Mutating a nanobody against a putative restriction endonuclease

We begin with a nanobody that sits against a helix, strands and a loop of its target, a putative restriction endonuclease domain-containing protein from Actinomycetes. Every structure here is a computed model, and every outcome a prediction rather than a measurement.

Target sequence: MLMLRLLERSLRPPEEFLVAREMTVTLGLRQRPEPDILIVRRSAFTAKTTSFKPEDVHLAVEVVSDESRERDRTTKPIKYSDAGIRHFWRVEQEDALPVVYTFELEPSVRAYVPTGIHRKRLRTSIGFDVDIDLDLEAAAR

Starting nanobody: QLQLVESGGGLVQAGGSMRLSCAASRNDIIYVYGWHRQAPGKQRELVAKIIVGRIDYADSVKGRFTISRDNTKNTVYLQMNSLKVEDTAVYYCAAILEFSGGLYWGQGTQVTVSS

Folding the sequences together gives this model.
């Protein structure tokens, strides 16, 4: 998916972190969701790693599709905040343009607080600065 | 600014019941309602929350407390049954709005359970 390529190429976390795709997070018995993109602690990724623990996950990203919309807006974010995952992004499209909704965990409620809605450019901080041009046409080239 | 106003606290005998209310000052879309409490000399703790379609309770109150909401009045309730002296605390309402940042707190209401 083009949005996933844009984000994977554009995310440049500090060296203690890693960008991962197609990896599950083990939240508990029989709960192993697969966020579209993860930022995890680099120390958690070894040759033996088949799934991440939530305490090693810094950011989970869900790119909403028509088929996944309800899960990505409700079910998954609740599971991630229950597990203590600090940062969550939900990526949607409006008129074929990306919109990024950013969230941060509020530990006292164990739920996400919205921190911003980002169009054209994603500028935020998740323990380090993020500044991403949300230009899908450039990413297609 | 969102304002949260708690009511319904007071003095109650152990084994008794009490219902707390929390009214929001605006008709915003509230993503999470929470009830917290803080006993003297202790940290504030989450008692119950409603997040979208799920309700969670602290283990210490399961089966005795019930959280509910009335969206038409922007009000959340905490029904407290079988009250114990250990439930004595200041009870705070908390809310997270769907599209506005921040966690909002009420000023608290005292609940005192006497033996």
């Amino acid at each position: 998916m083009l949005m996933l390529r844009l984000l994977e190429r554009s995310l440049r976390p500090p060296e203690e972190f890693l960008v991962a795709r197609e990896m599950t997070v083990t939240l508990g018995l029989r709960q192993r969701p697969e966020p579209d993109i993860l930022i995890v602690r680099r120390s958690a990724f070894t040759a033996k790693t088949t799934s991440f623990k939530p305490e090693d996950v810094h950011l989970a990203v869900e790119v909403v599709s028509d088929e996944s919309r309800e899960r990505d807006r409700t079910t998954k974010p609740i599971k991630y905040s229950d597990a203590g995952i600090r940062h969550f992004w939900r990526v949607e499209q409006e008129d074929a343009l990306p919109v990024v909704y950013t969230f941060e965990l509020e530990p006292s409620v164990r739920a996400y607080v919205p921190t911003g809605i980002h169009r054209k450019r994603l500028r935020t901080s998740i323990g380090f600065d993020v500044d991403i041009d949300l230009d899908l046409e450039a990413a297609a080239r | 600014q969102l304002q949260l106003v708690e009511s319904g606290g007071g003095l109650v005998q152990a084994g008794g019941s009490m219902r707390l209310s929390c009214a929001a000052s605006r008709n915003d879309i509230i993503y999470v309602y929470g009830w917290h409490r803080q006993a003297p000399g202790k940290q504030r703790e989450l008692v119950a929350k409603i997040i979208v379609g799920r309700i969670d309770y602290a283990d210490s109150v399961k089966g005795r407390f019930t959280i509910s909401r009335d969206n038409t009045k922007n009000t959340v309730y905490l029904q407290m049954n079988s009250l114990k002296v250990e439930d004595t605390a200041v009870y705070y309402c908390a809310a997270i709005l769907e599209f506005s940042g921040g966690l909002y707190w009420g000023q608290g209401t005292q609940v005192t359970v006497s033996s």

Numbering runs sequentially along each chain, with no antibody scheme. In the binder's CDR2, Lys49 hydrogen-bonds to the backbone of target Val109 and Arg110, while Ile51 and Val52 rest on target Ile78. Binder Arg54 forms a salt bridge with target Asp82, which also lies near the binder's like-charged Asp56. In CDR3, Ile96 lies against target Val109 and Val113, Phe99 against target Tyr101, and Leu103 against target Glu106 and Val109. Framework His36 hydrogen-bonds to the backbone of target Ser108.

Q: Binder Tyr31, in CDR1, brushes target Pro77, Ile78 and Tyr112, Arg54 pairs with target Asp82, and Ser100, in CDR3, grazes target Pro114. What do Tyr31Asp, Arg54Gln and Ser100Arg do together?

A: Predicted affinity falls sharply, and no reliable pose emerges. Losing an aromatic ring and a salt bridge could both matter, but the three effects cannot be separated.

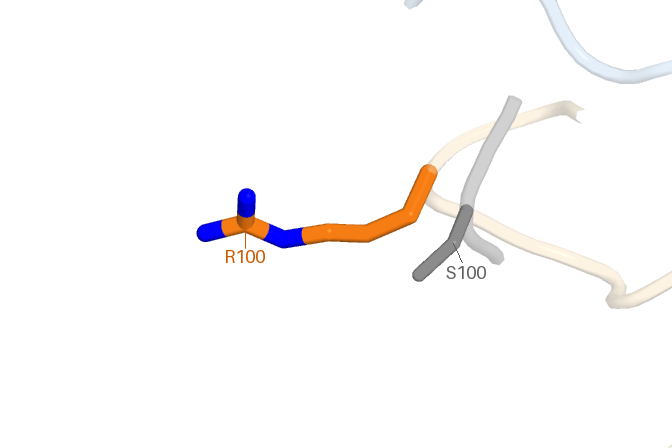
Ser100Arg is shown with no target residue near enough to draw, in a scheme where old side chains are gray, new ones orange and target residues blue. In every panel, a dashed line is a polar contact in that particular model; the description keeps to bonds found in a majority of the models.

Q: In CDR3, Ile96 rests on target Val109 and Val113, Leu97 skims target Pro114, and Gly101 skims target Val113 and Pro114. How does a candidate with Ile96Leu, Leu97Ile and Gly101Ala fare?

A: It scores far below the start and cannot be placed with confidence. These mutations hardly alter polarity, so side-chain shape or loop conformation is the likelier cause.

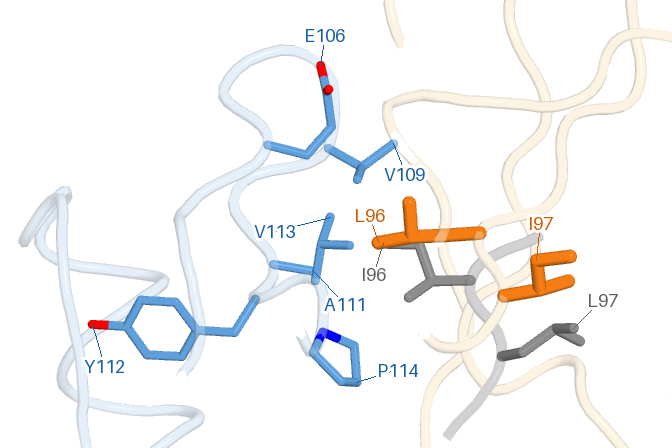
Ile96Leu and Leu97Ile appear with target Glu106, Val109 and Ala111 through Pro114.

Q: What about Val32Met, Ile51Val and Gly102Tyr? Binder Val32, in CDR1, lightly touches target Val109 and Ala111, Ile51 sits on target Ile78, and Gly102, in CDR3, just reaches target Val113.

A: The candidate is predicted to bind much more weakly, with no dependable pose. Two larger residues may crowd the interface while the shorter valine covers less of the helix, though none is tested alone.

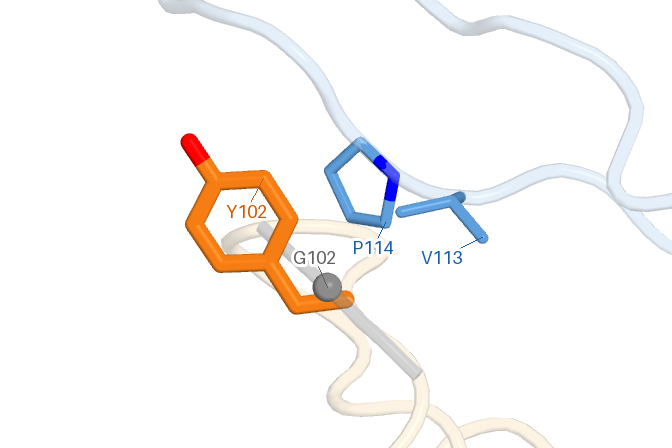
Gly102Tyr, laid onto the starting pose, is shown with target Val113 and Pro114.

Q: Binder Tyr31 makes only light contact with target Pro77, Ile78 and Tyr112. What happens when Tyr31Phe removes its hydroxyl?

A: The mutation is computed to be strongly unfavorable, and the pose becomes uncertain. The ring alone apparently does not suffice, although tyrosine's light contacts do not explain so large a loss.

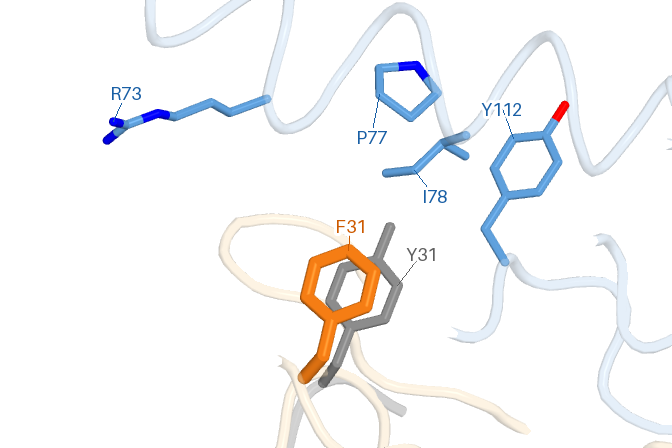
Tyr31Phe is shown among target Arg73, Pro77, Ile78 and Tyr112.

Q: Binder Lys49 hydrogen-bonds to the backbone of target Val109 and Arg110. What follows from Lys49Ser?

A: Predicted affinity decreases steeply, leaving no trustworthy pose. Serine can also donate a hydrogen bond, but it is probably too short to reach the backbone that lysine engages.

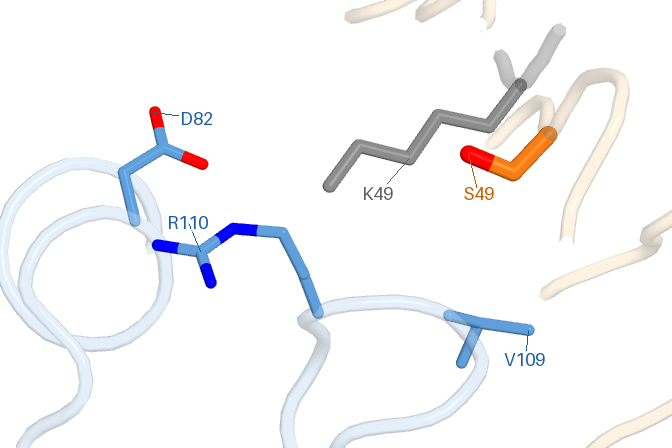
Lys49Ser appears with target Asp82, Val109 and Arg110.

Q: Binder Ser100 grazes target Pro114. How does Ser100Glu, which adds a negative charge, compare with the start?

A: Predicted affinity rises, and this candidate becomes the current lead. Glu100 still only grazes target Pro114, so direct contacts do not explain the gain. Longer-range electrostatics or an effect on the loop may contribute.

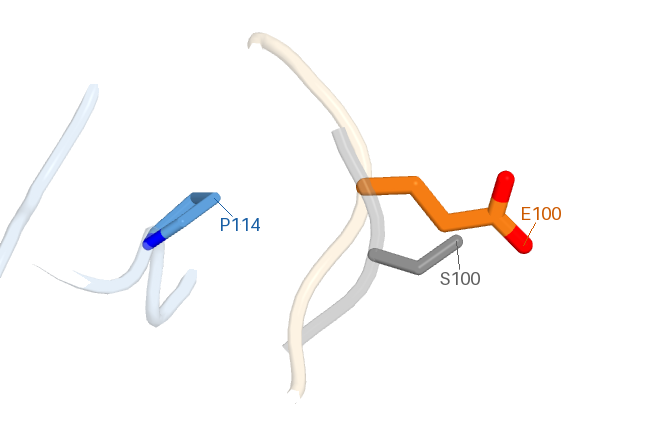
Ser100Glu is shown beside target Pro114.

Q: In the current lead, binder Tyr31 brushes target Pro77, Ile78 and Tyr112, Ile96 rests on target Val113, and Phe99 on target Tyr101. What comes of Tyr31Trp, Ile96Val and Phe99Leu?

A: The candidate scores far below the current lead and has no convincing pose. All three side chains remain largely hydrophobic but change size, suggesting that fit matters at one or more of these positions.

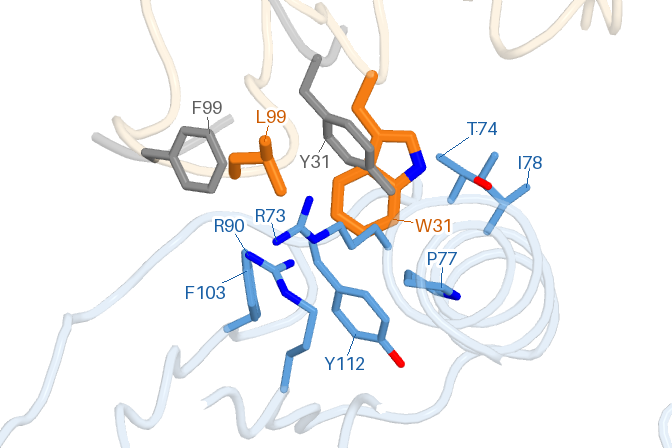
Tyr31Trp and Phe99Leu appear with target residues including Pro77, Ile78, Phe103 and Tyr112.

Q: Binder Ile96 lies against target Val113. What does Ile96Leu do by itself?

A: Predicted affinity falls a long way, and the binder's placement is unresolved. Leucine has the same atoms but branches farther from the backbone, so isoleucine's shape seems to suit this strand. This mutation could account for the earlier loss when it came with two others.

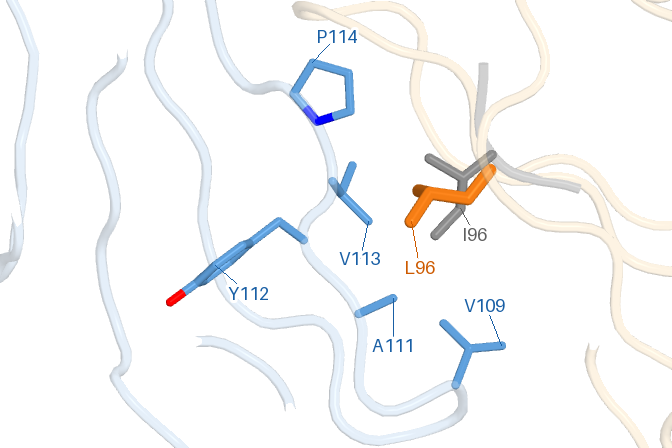
Ile96Leu, laid onto the current lead's pose, is shown with target Val109 and Ala111 through Pro114.

Q: And Ile96Glu, which puts a charge where the binder's isoleucine meets target Val113?

A: It too is computed to be highly unfavorable, with no reliable pose. A carboxylate against valine would probably shed water without gaining a polar partner.

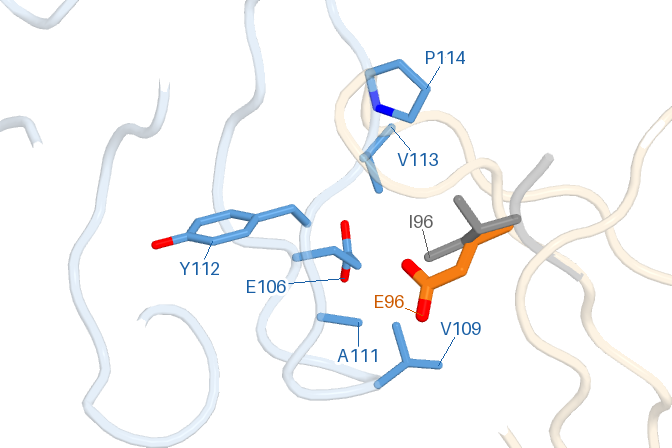
Ile96Glu, laid onto the current lead's pose, appears with target residues including Glu106, Val109 and Val113.

Q: Binder Phe99 leans on target Tyr101. What is the effect of Phe99Ile?

A: The candidate is predicted to bind more weakly than the current lead. Ile99 loses the contact with target Tyr101 and only skims target Pro114 and Ile117. In this version of the loop, it seems to give up ring packing with little in return.

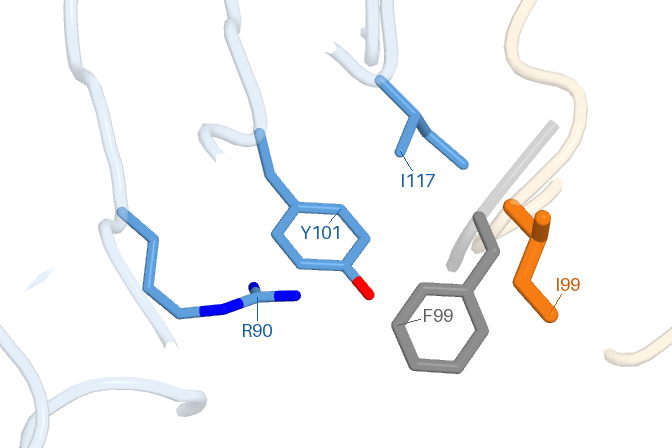
Phe99Ile is shown with target Arg90, Tyr101 and Ile117.

Q: Binder Gly101 just touches target Pro114. How does Gly101Pro fare?

A: Predicted affinity increases, and the current lead now carries both Ser100Glu and Gly101Pro. The proline lightly contacts target Val113, Pro114 and Thr115. Its ring restricts the backbone, which may hold CDR3 in a suitable shape while adding a little nonpolar contact.

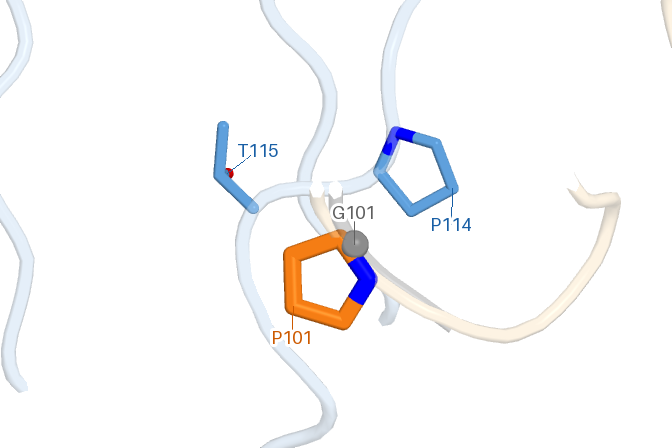
Gly101Pro appears beside target Pro114 and Thr115.

Q: Binder Phe99 now only grazes target Ile117, while Ile29 and Tyr33, in CDR1, make no consistent target contact. What do Ile29Gly, Tyr33Val and Phe99Gln do together?

A: The candidate scores above the current lead and replaces it, so all three mutations carry forward. Gln99 brushes target Pro114 and Ile117, which hardly explains the gain. The phenylalanine may be dispensable once it is off target Tyr101, and smaller CDR1 residues may let that loop settle, but no single mutation can take the credit.

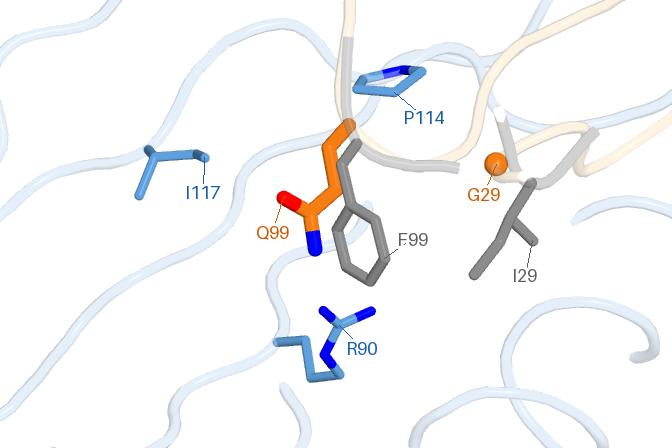
Phe99Gln and Ile29Gly are shown with target Arg90, Pro114 and Ile117.

Q: Binder Gln99 brushes target Pro114 and Ile117. What does a positive charge do here, in Gln99Lys?

A: Predicted affinity is essentially unchanged, and the current lead keeps glutamine. Lys99 only skims target Pro114, so its charge probably stays in solvent.

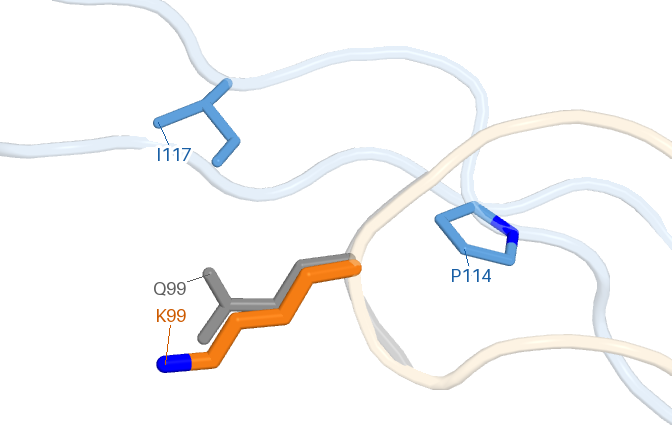
Gln99Lys appears with target Pro114 and Ile117.

Q: Binder Lys49 bonds to the backbone of target Val109 and Arg110, Arg54 pairs with target Asp82, and Leu103 rests on target Glu106 and Val109. What about Lys49Glu, Arg54Asn and Leu103Arg?

A: This candidate is predicted to bind far more weakly, and its pose is uncertain. Glutamate cannot donate lysine's hydrogen bonds, asparagine cannot form the salt bridge, and arginine brings charge to a packing site. Any of these could contribute.

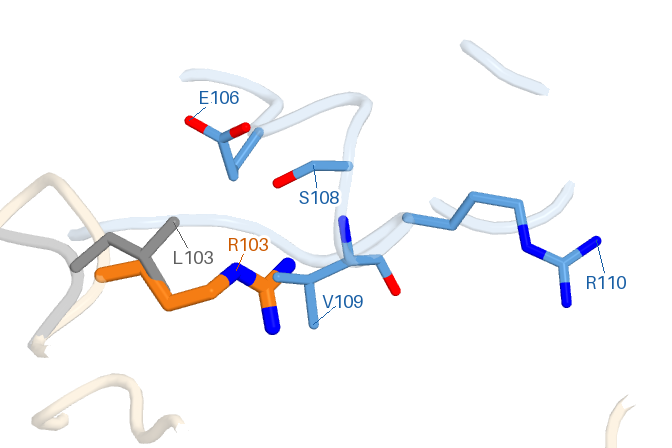
Leu103Arg, laid onto the current lead's pose, is shown with target Glu106, Ser108, Val109 and Arg110.

Q: How does Gln99Met fare, placing a nonpolar side chain where the binder's glutamine grazes target Pro114 and Ile117?

A: It scores about level with the current lead, so glutamine stays. Met99 touches target Tyr101 as well as Pro114 and Ile117, but apparently too lightly to matter.

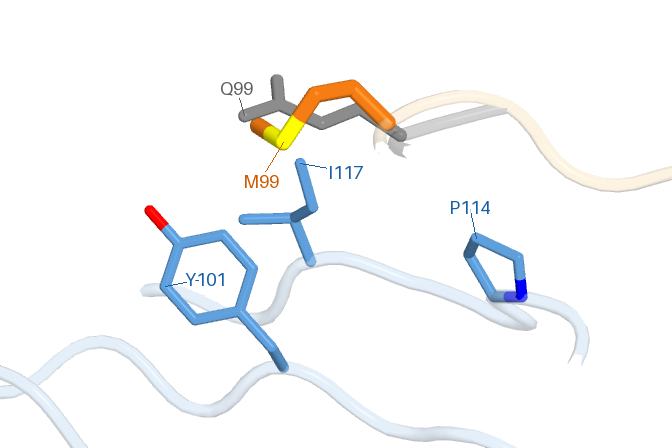
Gln99Met appears with target Tyr101, Pro114 and Ile117.

Q: Binder Tyr31 brushes target Pro77, Ile78, Ala111 and Tyr112. In CDR3, Glu98 skims target Phe103 and Pro114, and Pro101 skims target Val113 and Pro114. What results from Tyr31Gly, Glu98Leu and Pro101Tyr?

A: Predicted affinity decreases greatly, and no dependable pose remains. The single mutations at binder positions 31 and 101 make the lost tyrosine and proline plausible causes, while the share of Glu98Leu is unknown.

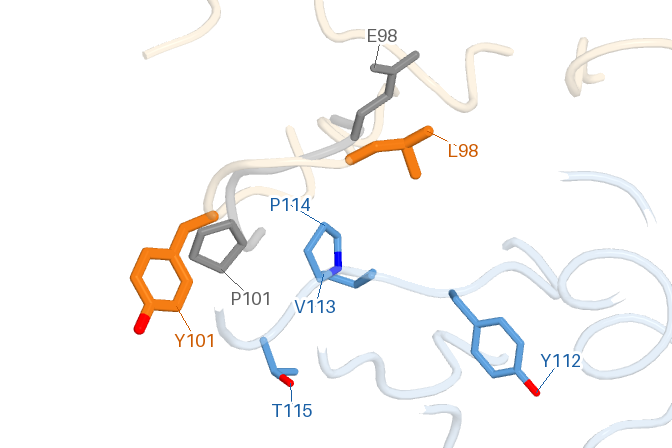
Pro101Tyr and Glu98Leu, laid onto the current lead's pose, are shown with target Tyr112 through Thr115.

The best design in the series carries Ile29Gly, Tyr33Val, Phe99Gln, Ser100Glu and Gly101Pro. It scores far above the start, and its interface is modeled with confidence.

Final nanobody: QLQLVESGGGLVQAGGSMRLSCAASRNDGIYVVGWHRQAPGKQRELVAKIIVGRIDYADSVKGRFTISRDNTKNTVYLQMNSLKVEDTAVYYCAAILEQEPGLYWGQGTQVTVSS

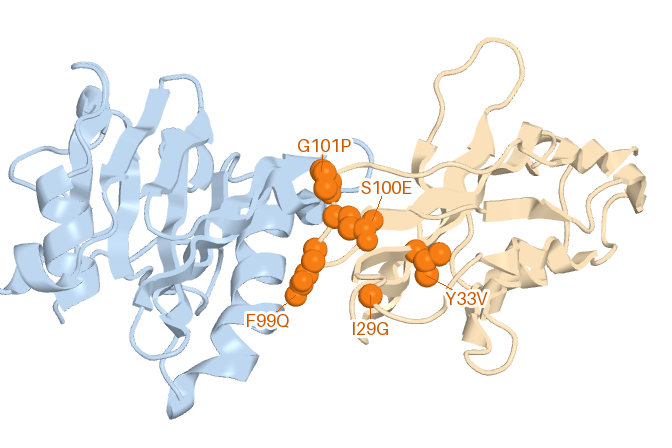
The whole final complex has the target in pale blue, the binder in pale orange, and side chains that differ from the start as orange spheres.

For this target, the predictions favor a long hydrogen-bond donor, Lys49, reaching the backbone of target Val109 and Arg110. They favor isoleucine at binder position 96, against target Val109 and Val113, and tyrosine at position 31 despite its light contacts. The best design also keeps nonpolar Ile51 and Val52 on target Ile78, positive Arg54 opposite target Asp82, and Leu103 on target Glu106 and Val109, although none of these is tested alone.

At the edge of the interface, the predictions favor glutamate at binder position 100 and proline at 101, along with Gly29, Val33 and Gln99 as a set. In that setting, position 99 accepts glutamine, lysine or methionine about equally. They argue against shortening the binder's Lys49, removing the hydroxyl of its Tyr31, or reshaping or charging its Ile96, even when the mutation looks conservative.